Redesigning an antibody Fv against FeoA

A histidine on one strand of FeoA, a bacterial iron transport protein, marks the site where this antibody Fv sits. The structures and binding changes described here are all predictions, not measurements.

Target sequence: MLNDVKCGQRARIHCHHATGAMRRRLLDLGFVPHAEVDVIRRAPFGDPIQCRVANCCVTLSSSEAKLIEVDQEA

Starting design: VH: QVQLQQSGDDLVKPGASVKLSCKASGYTFTHHGMDWIKQRPGQGLEWIGRIYPASGDAYYNEIFKGKATLTVDISSSTAYIQLSSLSSEDSAVYFCARSTYSYLGLAYWGQGTSVTVSS VL: DIQMTQSPASLSASVGETVTITCRTSGDEYNLVAWYQQKQGKSPQLLVYNAKNLVDGVPSRFSGSGSVTQYTLKISSLQPEDFGNYYCQHTGSPQPTFGGGTKVEIK

Computed backbone of the complex, before any changes:
Amino acid sequence: MLNDVKCGQRARIHCHHATGAMRRRLLDLGFVPHAEVDVIRRAPFGDPIQCRVANCCVTLSSSEAKLIEVDQEA
Amino acid sequence: QVQLQQSGDDLVKPGASVKLSCKASGYTFTHHGMDWIKQRPGQGLEWIGRIYPASGDAYYNEIFKGKATLTVDISSSTAYIQLSSLSSEDSAVYFCARSTYSYLGLAYWGQGTSVTVSS
Amino acid sequence: DIQMTQSPASLSASVGETVTITCRTSGDEYNLVAWYQQKQGKSPQLLVYNAKNLVDGVPSRFSGSGSVTQYTLKISSLQPEDFGNYYCQHTGSPQPTFGGGTKVEIK
Repeated sequence: MLNDVKCGQRARIHCHHATGAMRRRLLDLGFVPHAEVDVIRRAPFGDPIQCRVANCCVTLSSSEAKLIEVDQEA
Repeated sequence: QVQLQQSGDDLVKPGASVKLSCKASGYTFTHHGMDWIKQRPGQGLEWIGRIYPASGDAYYNEIFKGKATLTVDISSSTAYIQLSSLSSEDSAVYFCARSTYSYLGLAYWGQGTSVTVSS
Repeated sequence: DIQMTQSPASLSASVGETVTITCRTSGDEYNLVAWYQQKQGKSPQLLVYNAKNLVDGVPSRFSGSGSVTQYTLKISSLQPEDFGNYYCQHTGSPQPTFGGGTKVEIK
């Protein structure tokens, strides 16, 4: 899950389990299948998470990041 | 090189359980999910579910809920499927497979494990 | 859940012929479709991802196309090694289901 990606690491979105308004928000922000995401930093206690997607900085909650399946490079 | 080495074929009795393994090598085990696929003799591919080693979270095809349980052992880079309450319908080849960073599809497949349920 | 209806279920063709296999989906897939080849007694092999992208090392006689609810795998100039089963798959989804398959046989 994106929530398991360390700061400074990159992942590629496989899919996500979000529904309703959360799904629309994630898609609008560029969290689409096969998109690349950089994890920039995490706040204390790991929430929220700052990401870069589609060349934009975006902040996610841990609950959102737990719904995003990813692949990382070997 | 990426390899998915599956456990040997099994002959089991109806009503029993079986646990199949898929040992991964040549990549960081926690960087990818692992999919499981069923294929009955002469039939098509059925997606069973996917497990993410980093979190231990598993996601199932609805028809396999209660039949299949997906687990991982990170220390051995091994994924497992347990099949419960076996019947003749469970006689099939079971594959493990993995997506990649570059391809949105299952690019790496194990060799398959044949399970035969006999009375 | 997205259902994948693959057609035909089987076809017979000669070496050198061009064949097409169609996968129809119950909803818009946004090109999130993969194609696999499976030879008798072997594991499936990924040919195409994202509807149109050929996996490295797959011969150029294979091509994927389509959009929205209809996706096609085309095999131009069939070779003897191309006979086998072909499957589409809905990808980029928490429920990545397969089509029913197409058996390609030598005529």

Binder residues carry H: for the heavy chain or L: for the light, numbered sequentially along each chain rather than by an antibody scheme. Residues without a prefix belong to the target, so that histidine is H14. Near it are the acidic strand residues E69 and D71. Each trial is compared with the reference, the best design so far.

Trial 1. The replacements are Y to H at position H:52, Y to I at H:101 and L to V at L:32. Predicted affinity is far lower, and no reliable pose emerges. In the reference, H:Y52 hydrogen-bonds to E69, L:L32 touches P33, and H:Y101 in CDR-H3 lies across R10, A11, R12, E36, Q72 and E73. Isoleucine lacks both that broad ring and a hydroxyl for E36, a plausible cost, though all three side chains shrink together.

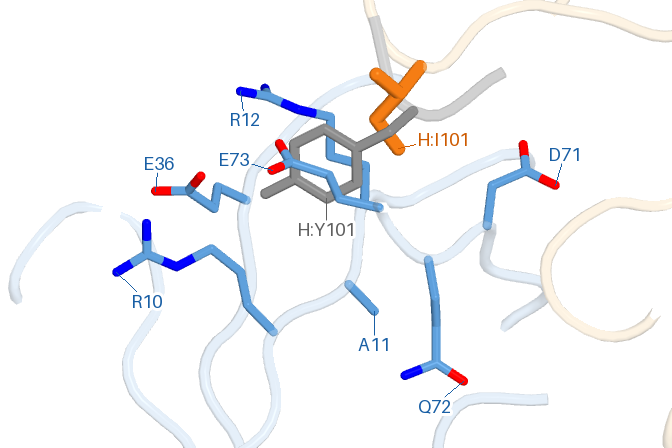
Y to I at H:101 near R10, R12, E36 and Q72, with the old side chain gray, the new one orange and target residues blue. Dashes in these pictures mark polar contacts in a single prediction; the text follows the consensus of the predictions, so the two can differ.

Trial 2. H becomes R at position H:31, R becomes I at H:50 and S becomes Y at L:93. This is expected to be a much weaker binder, with no dependable placement. H:H31 normally rests on Q72, and L:S93 only grazes the target. The clearest suspect is H:50 in CDR-H2, since isoleucine can make neither the arginine's salt bridge to E69 nor its hydrogen bond to H14.

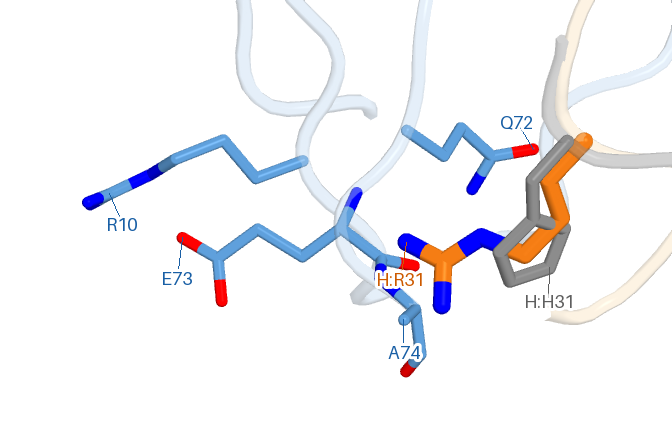
H to R at H:31, overlaid on the reference pose beside Q72 and E73.

Trial 3. Changing H to T at position H:31, S to H at H:99 and P to L at L:94 is computed to be strongly unfavorable. The pose is too uncertain to read. The original residues meet Q72, hydrogen-bond to D71 and lie against C15 and H17, respectively. Histidine may be too bulky for the serine's place, and leucine may loosen CDR-L3.

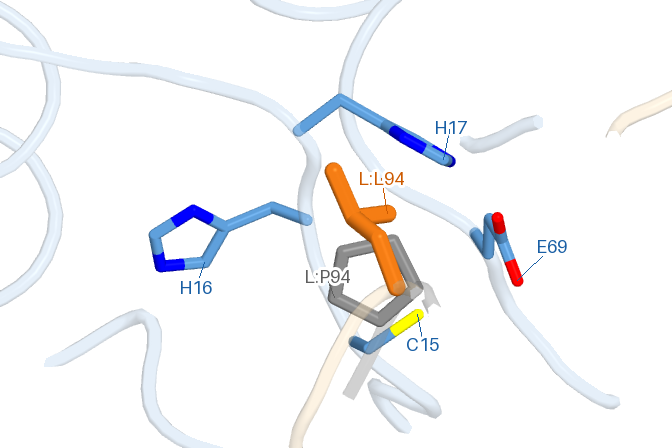
P to L at L:94, overlaid on the reference pose near C15, H16 and H17.

Trial 4. Here S goes to A at position H:55, D to P at H:57 and S to Y at H:102. The set is predicted to be very harmful and yields no trustworthy complex. The first two positions only brush the target's N-terminal end, while H:S102 hydrogen-bonds to H34 through its backbone. Proline could distort CDR-H2, or tyrosine could crowd CDR-H3.

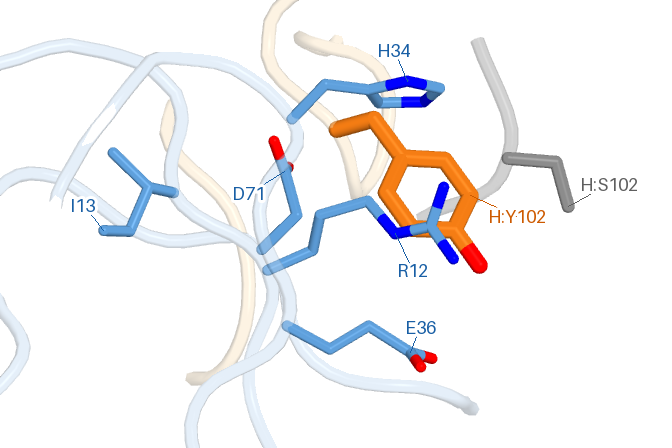
S to Y at H:102, overlaid on the reference pose near R12, H34 and E36.

Trial 5. With H to N at position H:32, A to P at H:54 and T to E at L:91, predicted affinity is higher. In CDR-H1, the smaller H:N32 keeps the hydrogen bond to D71 but gives up the ring's packing and a bond to the Q72 backbone. H:P54 only skims D4, and L:E91 has no lasting partner. H:R50 adds a salt bridge to D71, and H:Y52 trades its bond to E69 for the M1 backbone. Better pairing with the acids may outweigh lost light-chain contacts at P33 and H34. All three replacements enter the reference.

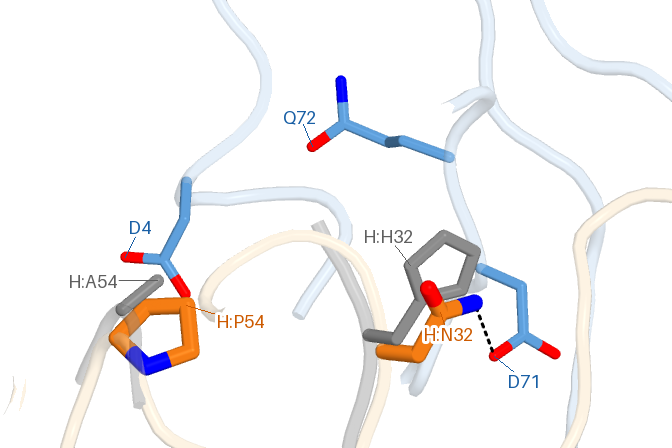
H to N at H:32 and A to P at H:54, with D4, D71 and Q72.

Trial 6. The replacements N to L at position H:32, S to R at H:102 and Y to V at H:103 are computed to be highly unfavorable. No convincing pose is found. Leucine cannot donate the asparagine's hydrogen bond to D71. The other two positions adjoin H34, and a long cation there might be unwelcome with R12 nearby.

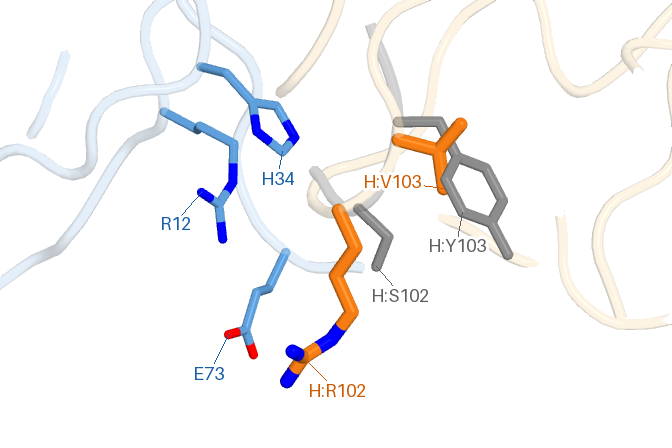
S to R at H:102 and Y to V at H:103, overlaid on the reference pose near R12 and H34.

Trial 7. Y changes to N at position H:52, T to S at H:100 and P to R at L:96. The result is expected to be a stronger binder. H:N52 gives up the tyrosine's packing on M1 and E69, but keeps the bond to the M1 backbone and adds one to D4. L:R96 reaches from CDR-L3 to form a salt bridge with E69, where proline had no stable contact. H:S100 remains marginal. The new polar pairings probably explain the gain, and all three replacements are kept.

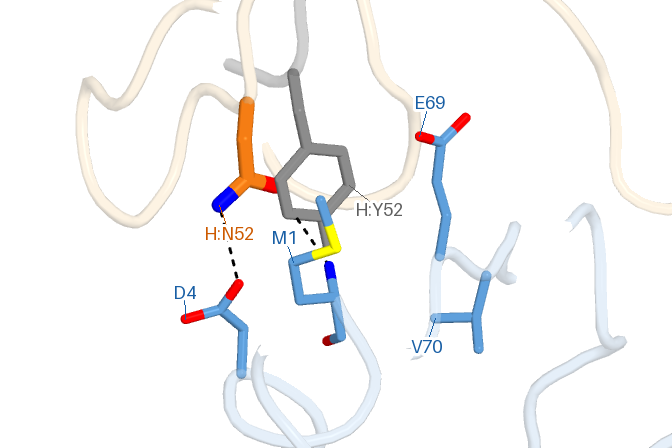
Y to N at H:52, with M1, D4 and E69.

Trial 8. This trial combines G to Y at position H:33, Y to W at H:101 and P to Q at L:94. Predicted affinity is much lower. H:W101 covers the same residues as tyrosine but loses the hydrogen bond to E36. H:Y33 reaches M1 and E69, apparently at its neighbors' expense: H:N52 loses its bond to M1, and H:R50 its packing on E69. L:Q94 bonds to H17 but leaves H16, and the salt bridge from L:D28 to R23 disappears.

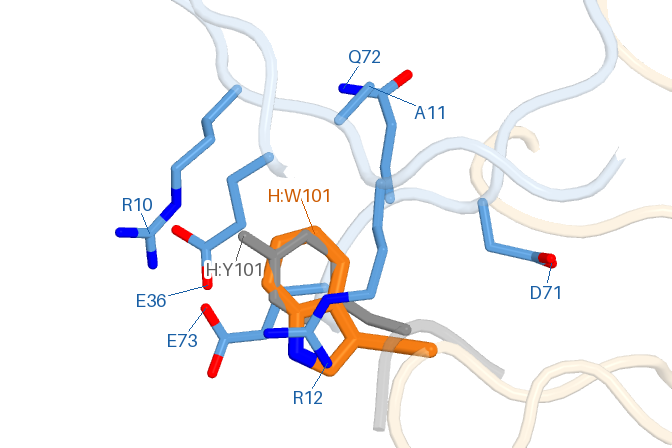
Y to W at H:101, with R10, R12, E36 and Q72.

Trial 9. Replacing N with R at position H:52, S with T at H:100 and Y with W at H:103 is predicted to be very harmful. H:R52 abandons M1 and D4 for salt bridges with E69 and D71. Those acids already have H:R50 and L:R96 as partners, so another arginine may only compete, and H:R50 does lose its packing on E69. H:T100 stays peripheral, and H:W103 has no consistent contact.

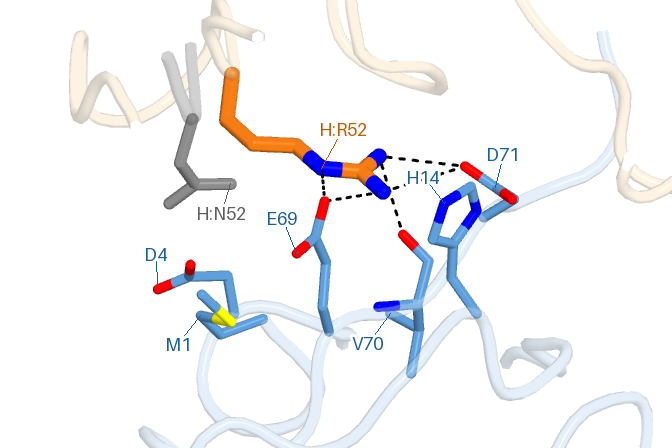
N to R at H:52, with M1, D4, E69 and D71.

Trial 10. S becomes N at position H:100, L becomes Y at H:104 and R becomes H at L:96. The variant is expected to be a far weaker binder. The shorter, largely neutral L:H96 loses the salt bridge to E69. H:Y104 gains R12 but gives up P33 and the backbone bond to H14, while H:Y101 slips off R10 and E36, suggesting a displaced CDR-H3. H:N100 still only grazes D71.

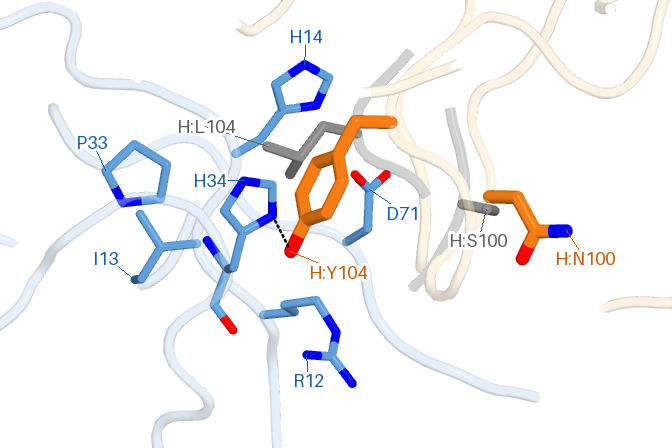
L to Y at H:104 and S to N at H:100, with R12, H14, H34 and D71.

Trial 11. The combination of N to Y at position H:32, S to D at H:100 and S to M at L:93 is computed to be strongly unfavorable. H:Y32 lies against D71 and Q72 and bonds to the Q72 backbone, but the hydrogen bond to D71 is gone. H:D100 puts a negative charge near that same acid, which may repel it. H:N52 also loses its bonds to M1 and D4, and L:M93 adds only glancing contact.

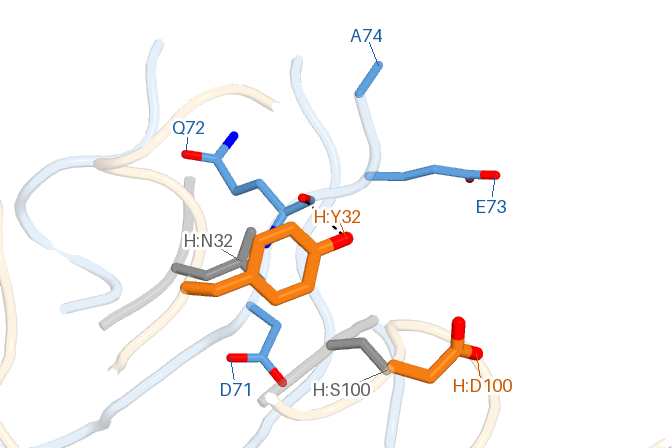
N to Y at H:32 and S to D at H:100, with D71 and Q72.

Trial 12. With L to Y at position H:104, S to Y at L:93 and P to S at L:94, predicted affinity is far lower. This time H:Y104 preserves the leucine's partners, so its contacts do not explain the drop. L:Y93 engages R23, but the salt bridge from L:D28 to that arginine is lost. L:S94 gives up the proline's packing on H16 and H17, another possible cost.

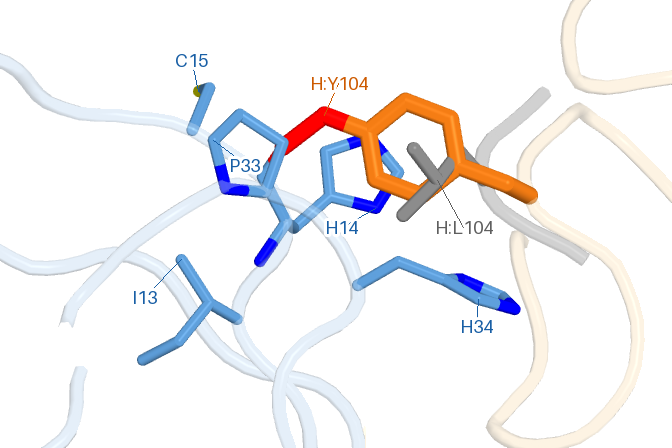
L to Y at H:104, with H14, P33 and H34.

Trial 13. N returns to H at position H:32, alongside D to Y at L:28 and R to K at L:96. This is predicted to be harmful. H:H32 rests on D71 without hydrogen-bonding to it, and L:Y28 in CDR-L1 loses the salt bridge to R23. L:K96 keeps the charge but turns from E69 to H14, hinting that arginine's reach and shape matter too.

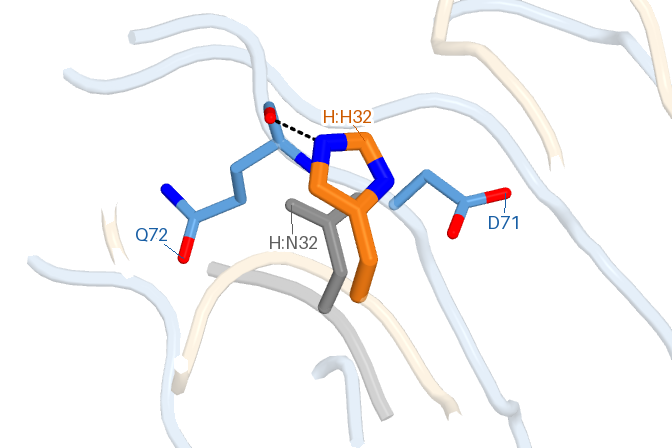
N to H at H:32, with D71 and Q72.

Trial 14. The replacements M to I at position H:34, N to A at L:31 and V to M at L:33 are computed to be favorable. None of the new side chains holds a contact with the target, and only L:N31 had brushed it, at R23. Elsewhere, H:N32 gains a bond to the Q72 backbone and H:L104 settles against R12 and D71. The benefit may be indirect, through loop support. All three carry forward.

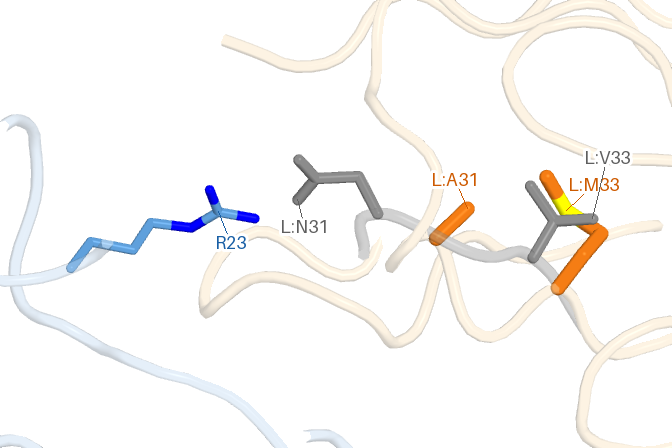
N to A at L:31 and V to M at L:33, with R23.

Trial 15. Y goes to S at position H:59, D to S at L:28 and E to Q at L:91. Predicted affinity is essentially unchanged, and the reference stays. H:S59 sheds the packing on M1 and H17, and L:S28 drops the salt bridge to R23. L:Q91 keeps the hydrogen bond to H14 that glutamate now makes and adds one through its backbone, while L:E29 pairs with R24. Gains and losses may cancel.

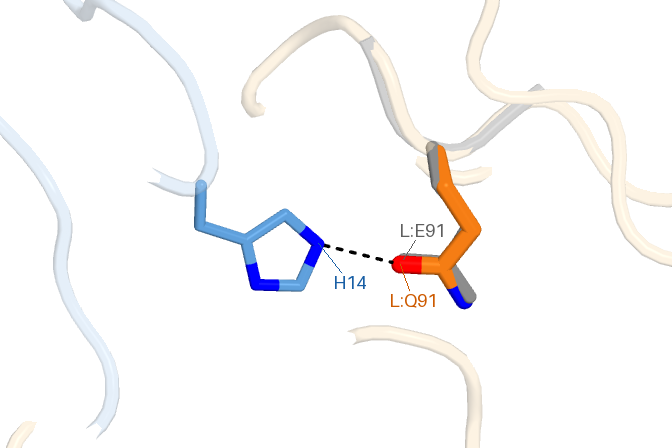
E to Q at L:91, with H14.

Trial 16. Changing Y to H at position H:101, L to A at H:104 and R to I at L:96 is expected to give a much weaker binder. The complex cannot be placed reliably. Histidine offers a smaller ring than tyrosine, alanine removes most of the side chain lying on H14 and H34, and isoleucine cannot pair with E69. Any of these could be responsible.

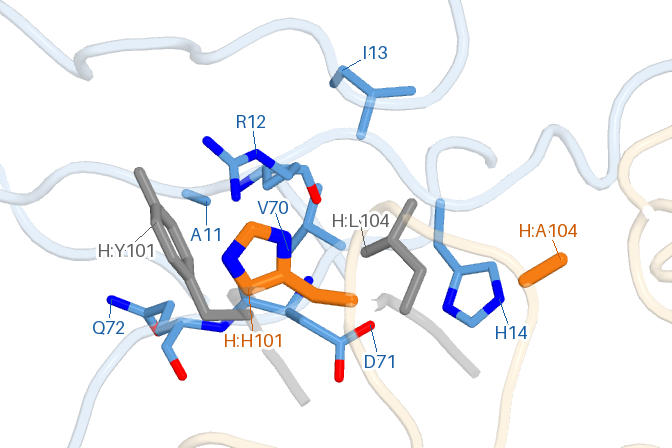
Y to H at H:101 and L to A at H:104, overlaid on the reference pose near R12, H14 and D71.

The best design comes from trial 14 and includes the replacements of trials 5 and 7. Its predicted affinity is far higher than the starting design's, and its interface is modelled with confidence.

Final design: VH: QVQLQQSGDDLVKPGASVKLSCKASGYTFTHNGIDWIKQRPGQGLEWIGRINPPSGDAYYNEIFKGKATLTVDISSSTAYIQLSSLSSEDSAVYFCARSSYSYLGLAYWGQGTSVTVSS VL: DIQMTQSPASLSASVGETVTITCRTSGDEYALMAWYQQKQGKSPQLLVYNAKNLVDGVPSRFSGSGSVTQYTLKISSLQPEDFGNYYCQHEGSPQRTFGGGTKVEIK

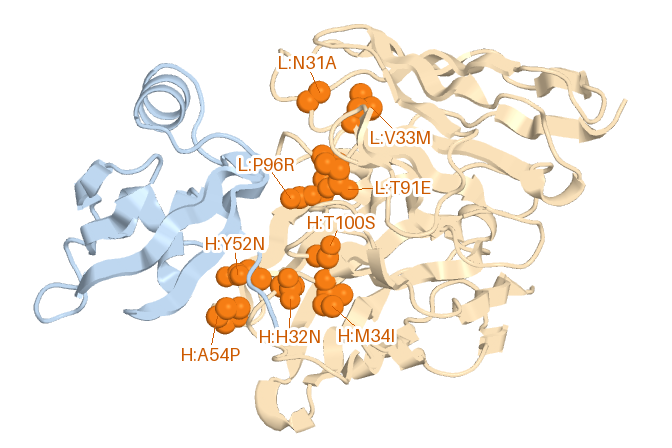
The whole final complex, with the target pale blue, the binder pale orange and side chains that differ from the start as orange spheres.

Because replacements always came in threes, each position's role is an inference. The predictions favor arginines at H:50 and L:96 for the acidic strand, with small polar side chains around them: H:N32 and H:S99 for D71, and H:N52 for D4 and the M1 backbone. They favor tyrosine at H:101, spanning R10 to R12 and bonding to E36, leucine at H:104 against H14 and H34, and proline at L:94 against C15 to H17. A hydrogen-bonding partner for H14 suits L:91, whether glutamate or glutamine. H:Y59 and L:D28 appear more negotiable.

The predictions argue against a further arginine at H:52, a ring or hydrophobe at H:32, an acid at H:100 and large side chains at H:33 or H:102. New contacts seem to count for little on this target when they displace the polar pairings already in place.